Side-chain edits in a minibinder against a nucleotidyltransferase domain-containing protein

The target was a nucleotidyltransferase domain-containing protein from a Planctomycetota bacterium.

Target sequence: MQNISSVNELLNELKERLAATYGDRLDAVVLFGSEVRGDARADSDIDLLVVLRGPMDDYGIELERSLAAVYPVALRVERRVSVKLLGRRDYEQGDSPLVREVRRTGVAA

Starting binder sequence: MEDKKELMEKALEIIEKLVESLPEDFDPRAAKAARNHLMDIVEGAIEKGASLEDVKKLLEIAFKHAAERHEELKRLLEQ

Predicted complex (target, then binder):
């Protein structure tokens, strides 16, 4: 019970920071991986999918921008926030292992 | 495969040099977070086919941003 509430607060803060960065381009922020499965260890990464609307001109620049946005949270909680970045089309139409896992087990903010 | 592995090894060397360039009194927690930040960027970029030149450019940008955010947070925590 307490872990779910803390996870929701963390996810909301991450979304707020990403929304400040991307504005209307931000389509979704989804937590997945060990944190959702309930087998996260104290030193486990926080796995986050960030979905953007519209064209993505430079993946590396957009990834850096996402990571910069979540960085203060990662520093405060002393855990690595691992970001996977996708365009909305790829998330809706893709069938990669990542997309399948996120659709199956992810918790959207 | 081996090209991405070799590129990752070169990128890790650059990341270590950047982290070593931080001042001796830089917060160790902030240094660890900066290293993780740089590693995440490199891993993601290489997965998407970035060249070594792309990786170097991204690392320069990311290191500057991490240093700027760490300095701001450091001042807030010390006050």
């Amino acid at each position: 019970m307490q872990n779910i509430s803390s996870v929701n607060e963390l996810l909301n803060e991450l979304k707020e920071r990403l929304a400040a960065t991307y504005g209307d381009r931000l389509d979704a922020v989804v937590l997945f991986g060990s944190e959702v499965r309930g087998d996260a260890r104290a030193d486990s990464d926080i796995d986050l999918l960030v979905v953007l609307r519209g064209p993505m001109d430079d993946y590396g620049i957009e990834l850096e921008r996402s990571l910069a946005a979540v960085y203060p949270v990662a520093l405060r909680v002393e855990r690595r926030v691992s970001v996977k970045l996708l365009g909305r089309r790829d998330y809706e139409q893709g069938d990669s292992p990542l997309v399948r896992e996120v659709r199956r087990t992810g918790v959207a903010a | 495969m081996e090209d991405k592995k070799e590129l990752m090894e070169k990128a890790l060397e650059i990341i270590e040099k950047l982290v070593e360039s931080l001042p001796e009194d830089f917060d160790p927690r902030a240094a660890k977070a900066a290293r993780n930040h740089l590693m995440d960027i490199v891993e993601g970029a290489i997965e998407k086919g970035a060249s070594l030149e792309d990786v170097k450019k991204l690392l320069e940008i990311a290191f500057k941003h991490a240093a700027e955010r760490h300095e701001e947070l450091k001042r807030l925590l010390e006050q």

All structures and binding effects described here were predicted by computation, and none was measured in a laboratory.

The first step made the edit R29A in the binder's second helix, and predicted affinity was lower. R29 had rested against the target's E78 and formed a salt bridge with it. Alanine has neither the reach nor the charge to do this, which probably explains why the variant could not be placed reliably on the target. The starting design remained the current lead.

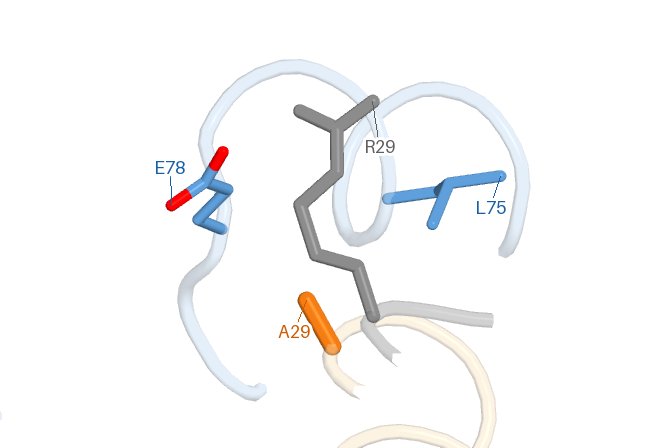
R29A is shown near target L75 and E78, with the variant laid onto the earlier design's pose, the old side chain in gray, the new one in orange and target residues in blue. Here and below, any dashes link polar atoms that lie close in one sampled model; a bond that most other predictions lack is treated as absent in the text.

M39N and I41G came next, both in the second helix, and together they lowered predicted affinity. M39 had made no consistent contact with the target, whereas I41 had lain against target E64 and L67. The variant's binding position was uncertain. Glycine removes a hydrophobic side chain and tends to destabilize a helix, so I41G was a plausible cause, but its effect could not be separated from that of M39N. Both were discarded.

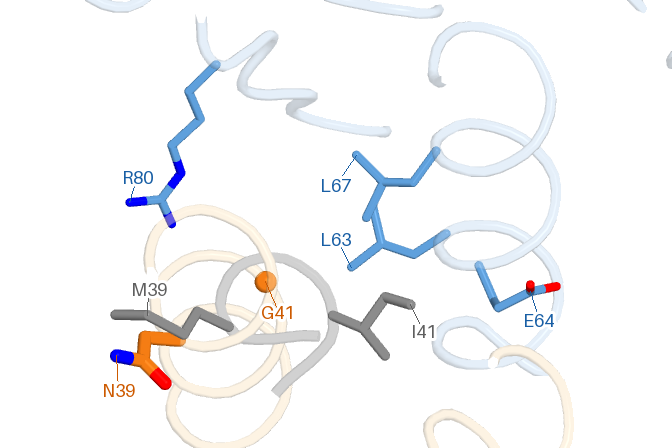
I41G and M39N are shown with target L63, E64, L67 and R80, with the variant laid onto the earlier design's pose.

With N36S, predicted affinity was lower than for the current lead. N36, on the second helix, had leaned against the target's R80, and the serine variant had no dependable modelled arrangement. Serine is also polar but is shorter, so it may have failed to reach the arginine. Asparagine was retained.

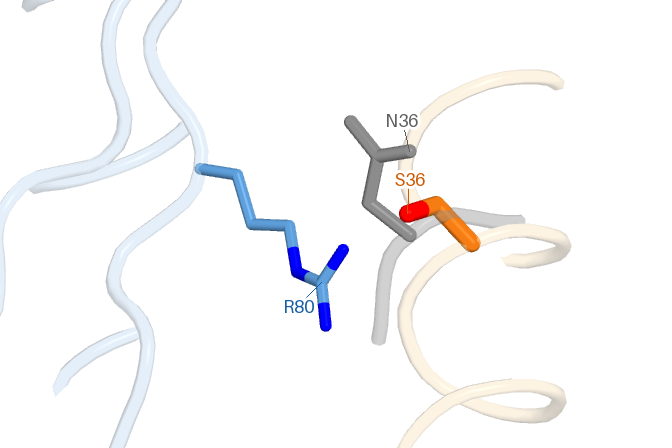
N36S is shown beside target R80.

The edit A66V, in the third helix, gave higher predicted affinity. A66 had only grazed the target's Y71, and V66 made no consistent target contact in this model, so the contacts did not explain the gain. The larger hydrophobic side chain may have filled space within the binder. This variant became the current lead.

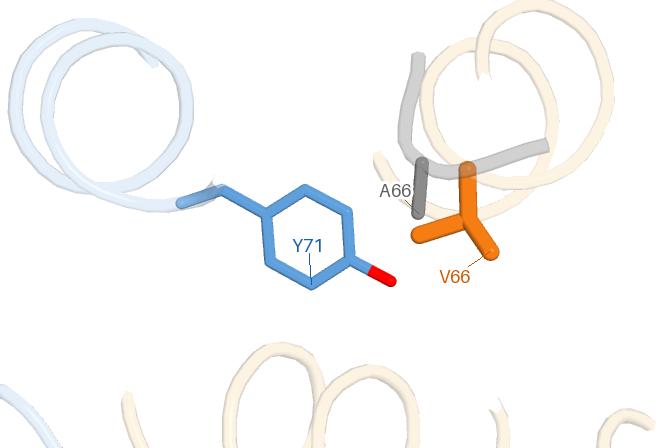
A66V is shown near target Y71.

Predicted affinity was much lower when K48I and A62Y were introduced together. K48, in the second helix, had lain against target Y59, while A62, in the third, had just brushed target E64. No trustworthy complex emerged. Isoleucine may have lacked the reach of lysine, or tyrosine may have been too bulky for a space that suited alanine. Neither edit was tested alone, and neither was kept.

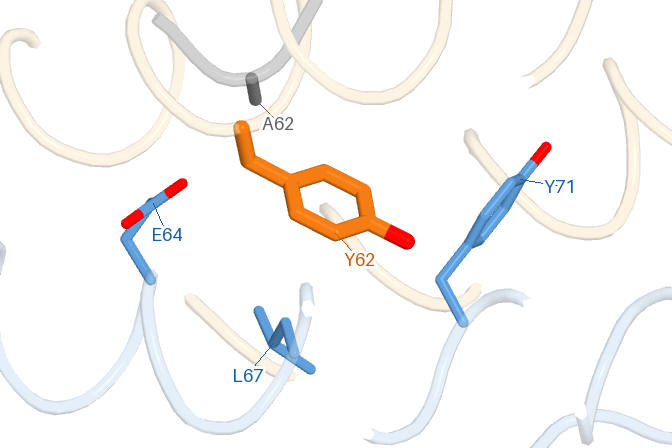
A62Y is shown with target E64, L67 and Y71.

The next step, D40S in the second helix, raised predicted affinity. D40 had touched target L67 and R80 and formed a salt bridge with the arginine. S40 kept the L67 contact and made hydrogen bonds to R80 and to the backbone of target V81, although binder H37 lost its contact with target A68. A small hydroxyl group seemed to suit this site better than a carboxylate, perhaps because it could approach the target's strand without bringing a charge next to leucine. Giving up a salt bridge need not be costly when other polar contacts replace it. D40S joined the current lead.

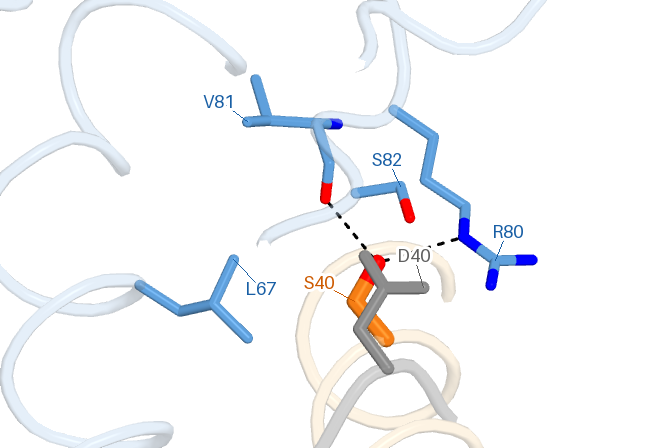
D40S is shown with target L67, R80, V81 and S82.

Combining S21G with I41F left predicted affinity far lower. S21, in the first helix, had no regular contact with the target, while I41 had sat against target E64 and L67. The model could not settle how this variant bound. A phenyl ring might have crowded the target's helix, and glycine might have loosened the binder's own, but this step could not distinguish the two. Both edits were dropped.

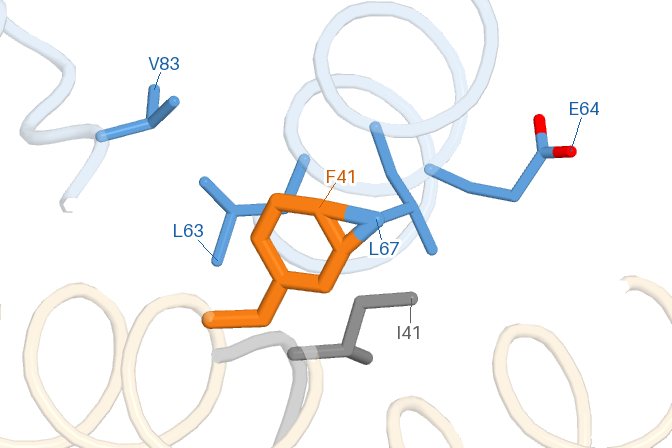
I41F is shown with target L63, E64, L67 and V83.

For M39L, predicted affinity was higher. Methionine and leucine at this second-helix position each made only glancing contact with target R80, so the contacts offered no clear explanation. Leucine is less flexible and favors helices, and it may have steadied the segment that carries binder S40 and I41. The edit was carried forward.

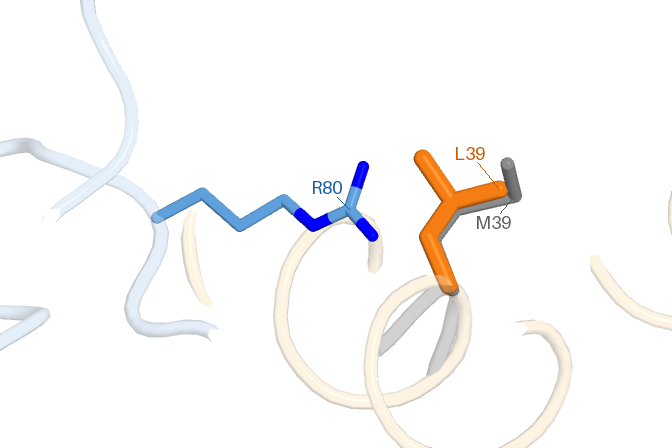
M39L is shown beside target R80.

I41F was then made on its own, and predicted affinity was much lower. The isoleucine's fit against target E64 and L67 gave way to a complex too uncertain to interpret. Here the phenylalanine alone was enough to cause the loss. Both residues are hydrophobic, so shape was the likely problem, with a broad, rigid ring unable to occupy the space of a compact branched chain. The current lead kept I41.

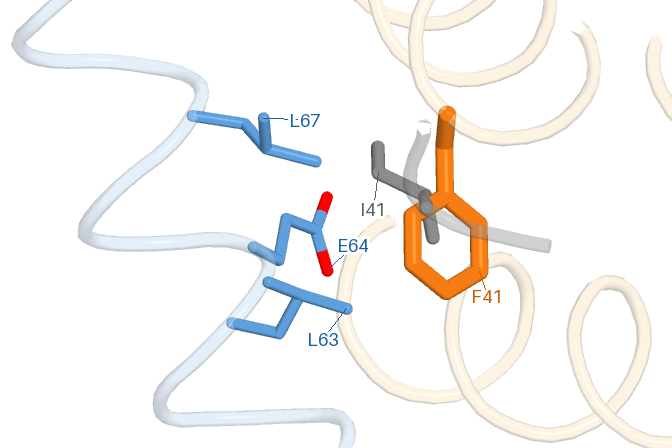
I41F is shown with target L63, E64 and L67.

S40R also produced a much lower predicted affinity. Serine had touched target L67 and hydrogen-bonded to target R80 and the V81 backbone, whereas the arginine variant had no reliable placement. A long, positive side chain would probably be crowded here and repelled by R80. The order of preference, serine over aspartate and arginine, suggested a site best served by a small, neutral, polar group. S40 stayed.

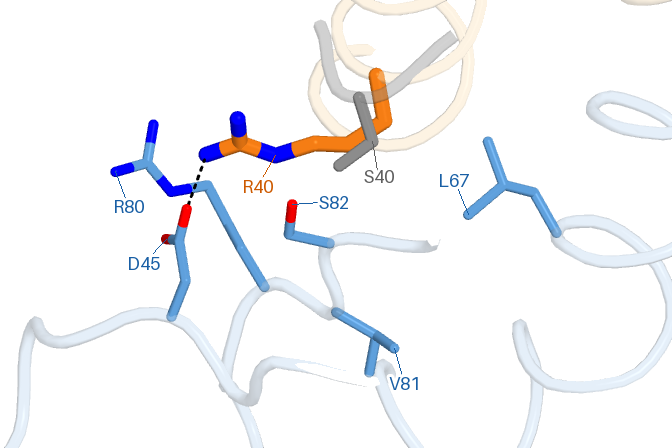
S40R is shown with target D45, L67, R80, V81 and S82.

The following step paired E16K with A34I, and predicted affinity was higher. Position 16, in the first helix, had no sustained target contact with either side chain. In the second helix, A34 had made a backbone hydrogen bond with target Y71, while I34 met that tyrosine only lightly. Elsewhere, binder L39 settled against target R80, and binder R69 lost its contact with Y71. These mixed changes did not clearly account for the gain, and neither edit could be credited alone. Both entered the current lead.

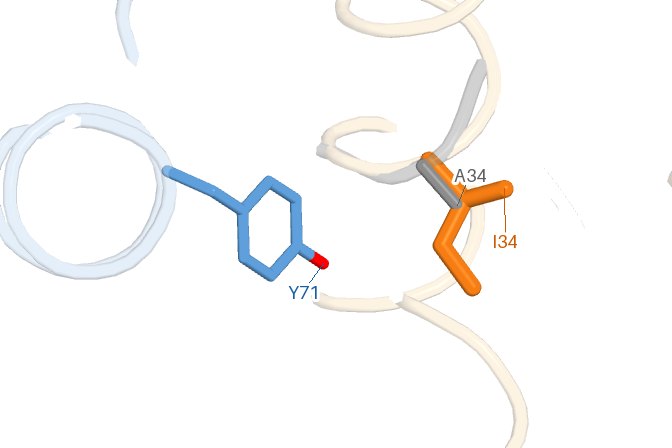
A34I is shown beside target Y71.

When I41F was tried in this updated background, predicted affinity was far lower. I41 had still been nestled against target E64 and L67, and the phenylalanine variant again lacked a well-defined binding position. The edits at positions 16 and 34 had apparently made no room for the ring, and I41F was rejected.

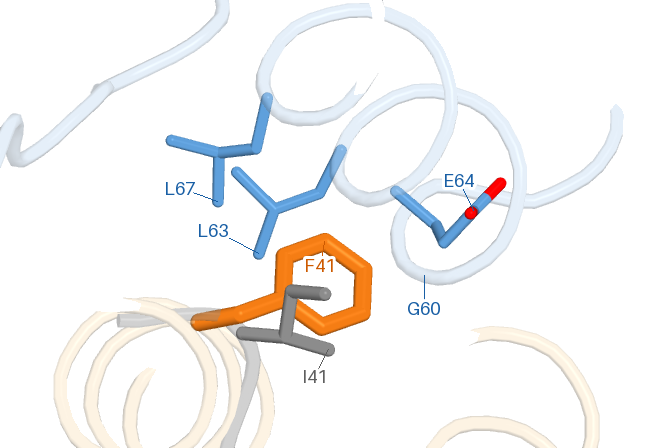
I41F is shown with target G60, L63, E64 and L67, with the variant laid onto the earlier design's pose.

A45K, in the second helix, lowered predicted affinity sharply. A45 had only skimmed target L63, and the lysine variant could not be positioned with confidence. A light contact does not necessarily mean there is spare room. The alanine may have been useful for its small size, letting the helices lie close without placing a charge near leucine. It was left in place.

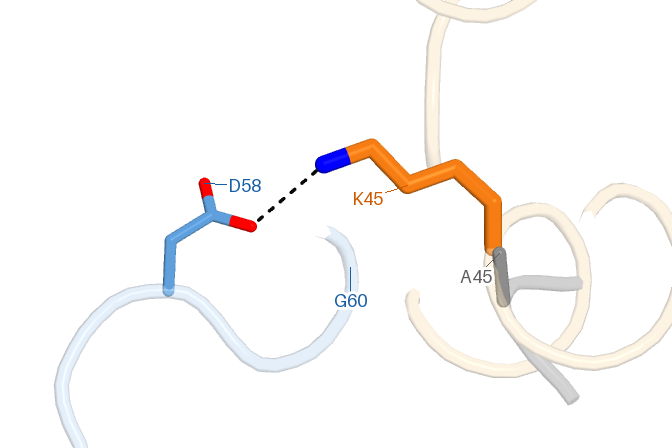
A45K is shown near target D58 and G60.

Predicted affinity was much lower for the combination of I41F and H70Q. I41 had contacted target E64 and L67, while H70, in the loop after the third helix, had hydrogen-bonded to target Y71 and rested against Y71 and L75. The modelled complex was unreliable. Glutamine lacks histidine's ring, but I41F had already caused large losses alone, so the result said little about position 70. Neither edit was adopted.

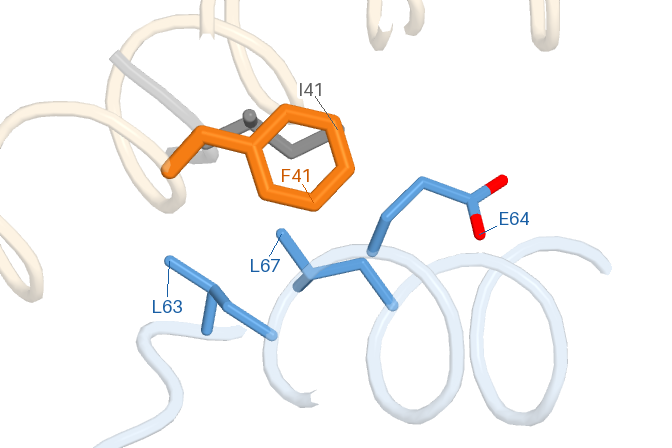
I41F is shown with target L63, E64 and L67.

M1P and H65N together gave higher predicted affinity. Neither residue at the binder's amino terminus made lasting contact with the target. In the third helix, H65 had both pressed against target E64 and hydrogen-bonded to it, and N65 kept only the hydrogen bond. Binder A62 also lost its contact with E64. A smaller hydrogen-bond donor may have fitted the glutamate more comfortably, although the gain could not be assigned to either edit. Both were added to the current lead.

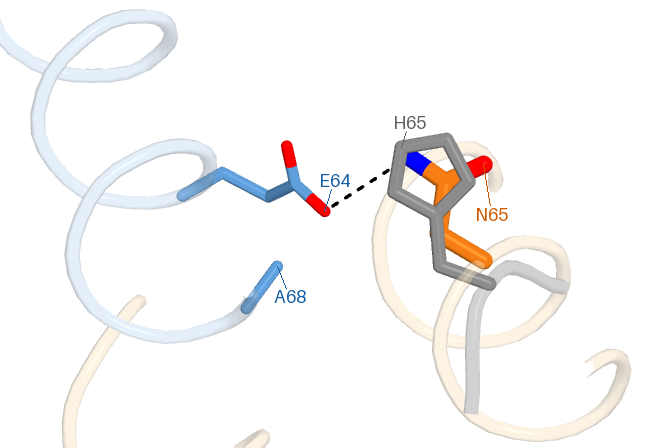
H65N is shown with target E64 and A68.

The edits R29K and L58R made predicted affinity lower. R29 had formed a salt bridge with target E78, whereas K29 lay along target L75, R76 and E78 without one. In the third helix, L58 had covered target G60 and I61, and R58 exchanged those contacts for a salt bridge with target D58. Either the lost ion pair or the lost hydrophobic contact could have been responsible, and the current lead was unchanged.

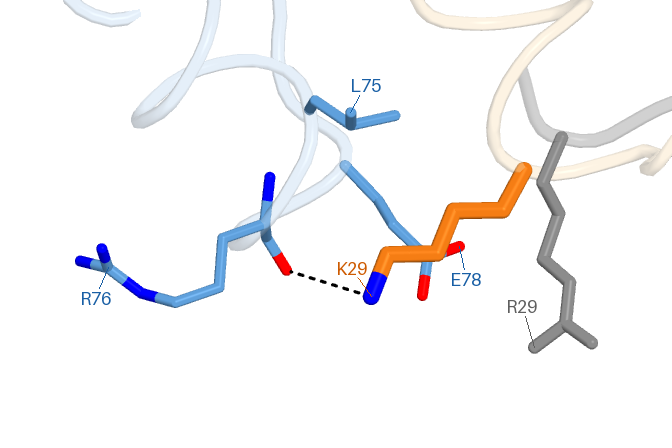
R29K is shown with target L75, R76 and E78.

With L58R alone, predicted affinity was much lower. The binder's arginine again paired with target D58 and gave up leucine's contacts with target G60 and I61. A salt bridge that was probably exposed to water seemed a poor substitute for covering a nonpolar patch. Because the double variant had lost less, R29K may have softened the damage, but it was never tested by itself. L58 was retained.

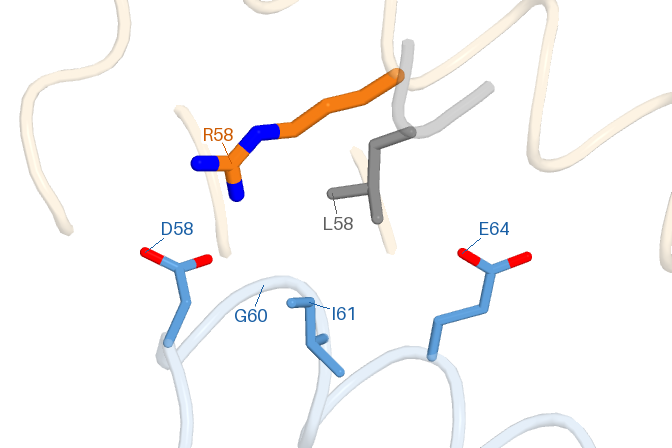
L58R is shown with target D58, G60, I61 and E64.

The best design overall carried M1P, E16K, A34I, M39L, D40S, H65N and A66V. Its predicted affinity was much higher than that of the starting binder, and its interface was modelled with confidence.

Final binder sequence: PEDKKELMEKALEIIKKLVESLPEDFDPRAAKAIRNHLLSIVEGAIEKGASLEDVKKLLEIAFKNVAERHEELKRLLEQ

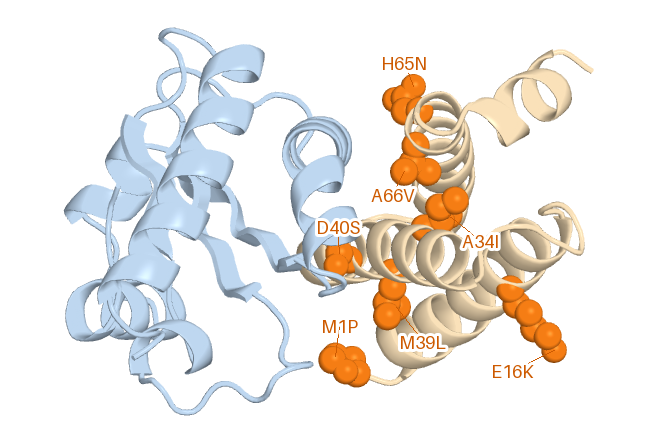
The whole final complex is shown with the target in pale blue, the binder in pale orange and the side chains that differ from the start as orange spheres.

Against this target, the predictions favored a binder whose second and third helices fitted closely along the target helix running from Y59 to L75. They favored branched aliphatic side chains at binder positions 41 and 58, with isoleucine against target E64 and L67 and leucine over target G60 and I61. A compact hydrogen-bond donor at binder position 65 was enough to engage target E64. In the final model, binder A33, H37, V66, R69 and H70 surrounded target Y71, and binder K48 lay against target Y59, although most of these positions were not tested individually.

On the polar side of the site, the predictions favored a small hydroxyl side chain at binder position 40, bonding to target R80 and the V81 backbone. Binder N36 and L39 flanked R80, and the modelled salt bridges joined binder E43 to target R80, binder E47 to target K84 and binder R29 to target E78. The predictions argued against phenylalanine at binder position 41, long positive side chains at 40, 45 and 58, and shortening 29 to alanine or 36 to serine. Overall, they favored side chains that matched the available space over added bulk or a new salt bridge bought at the cost of hydrophobic contact.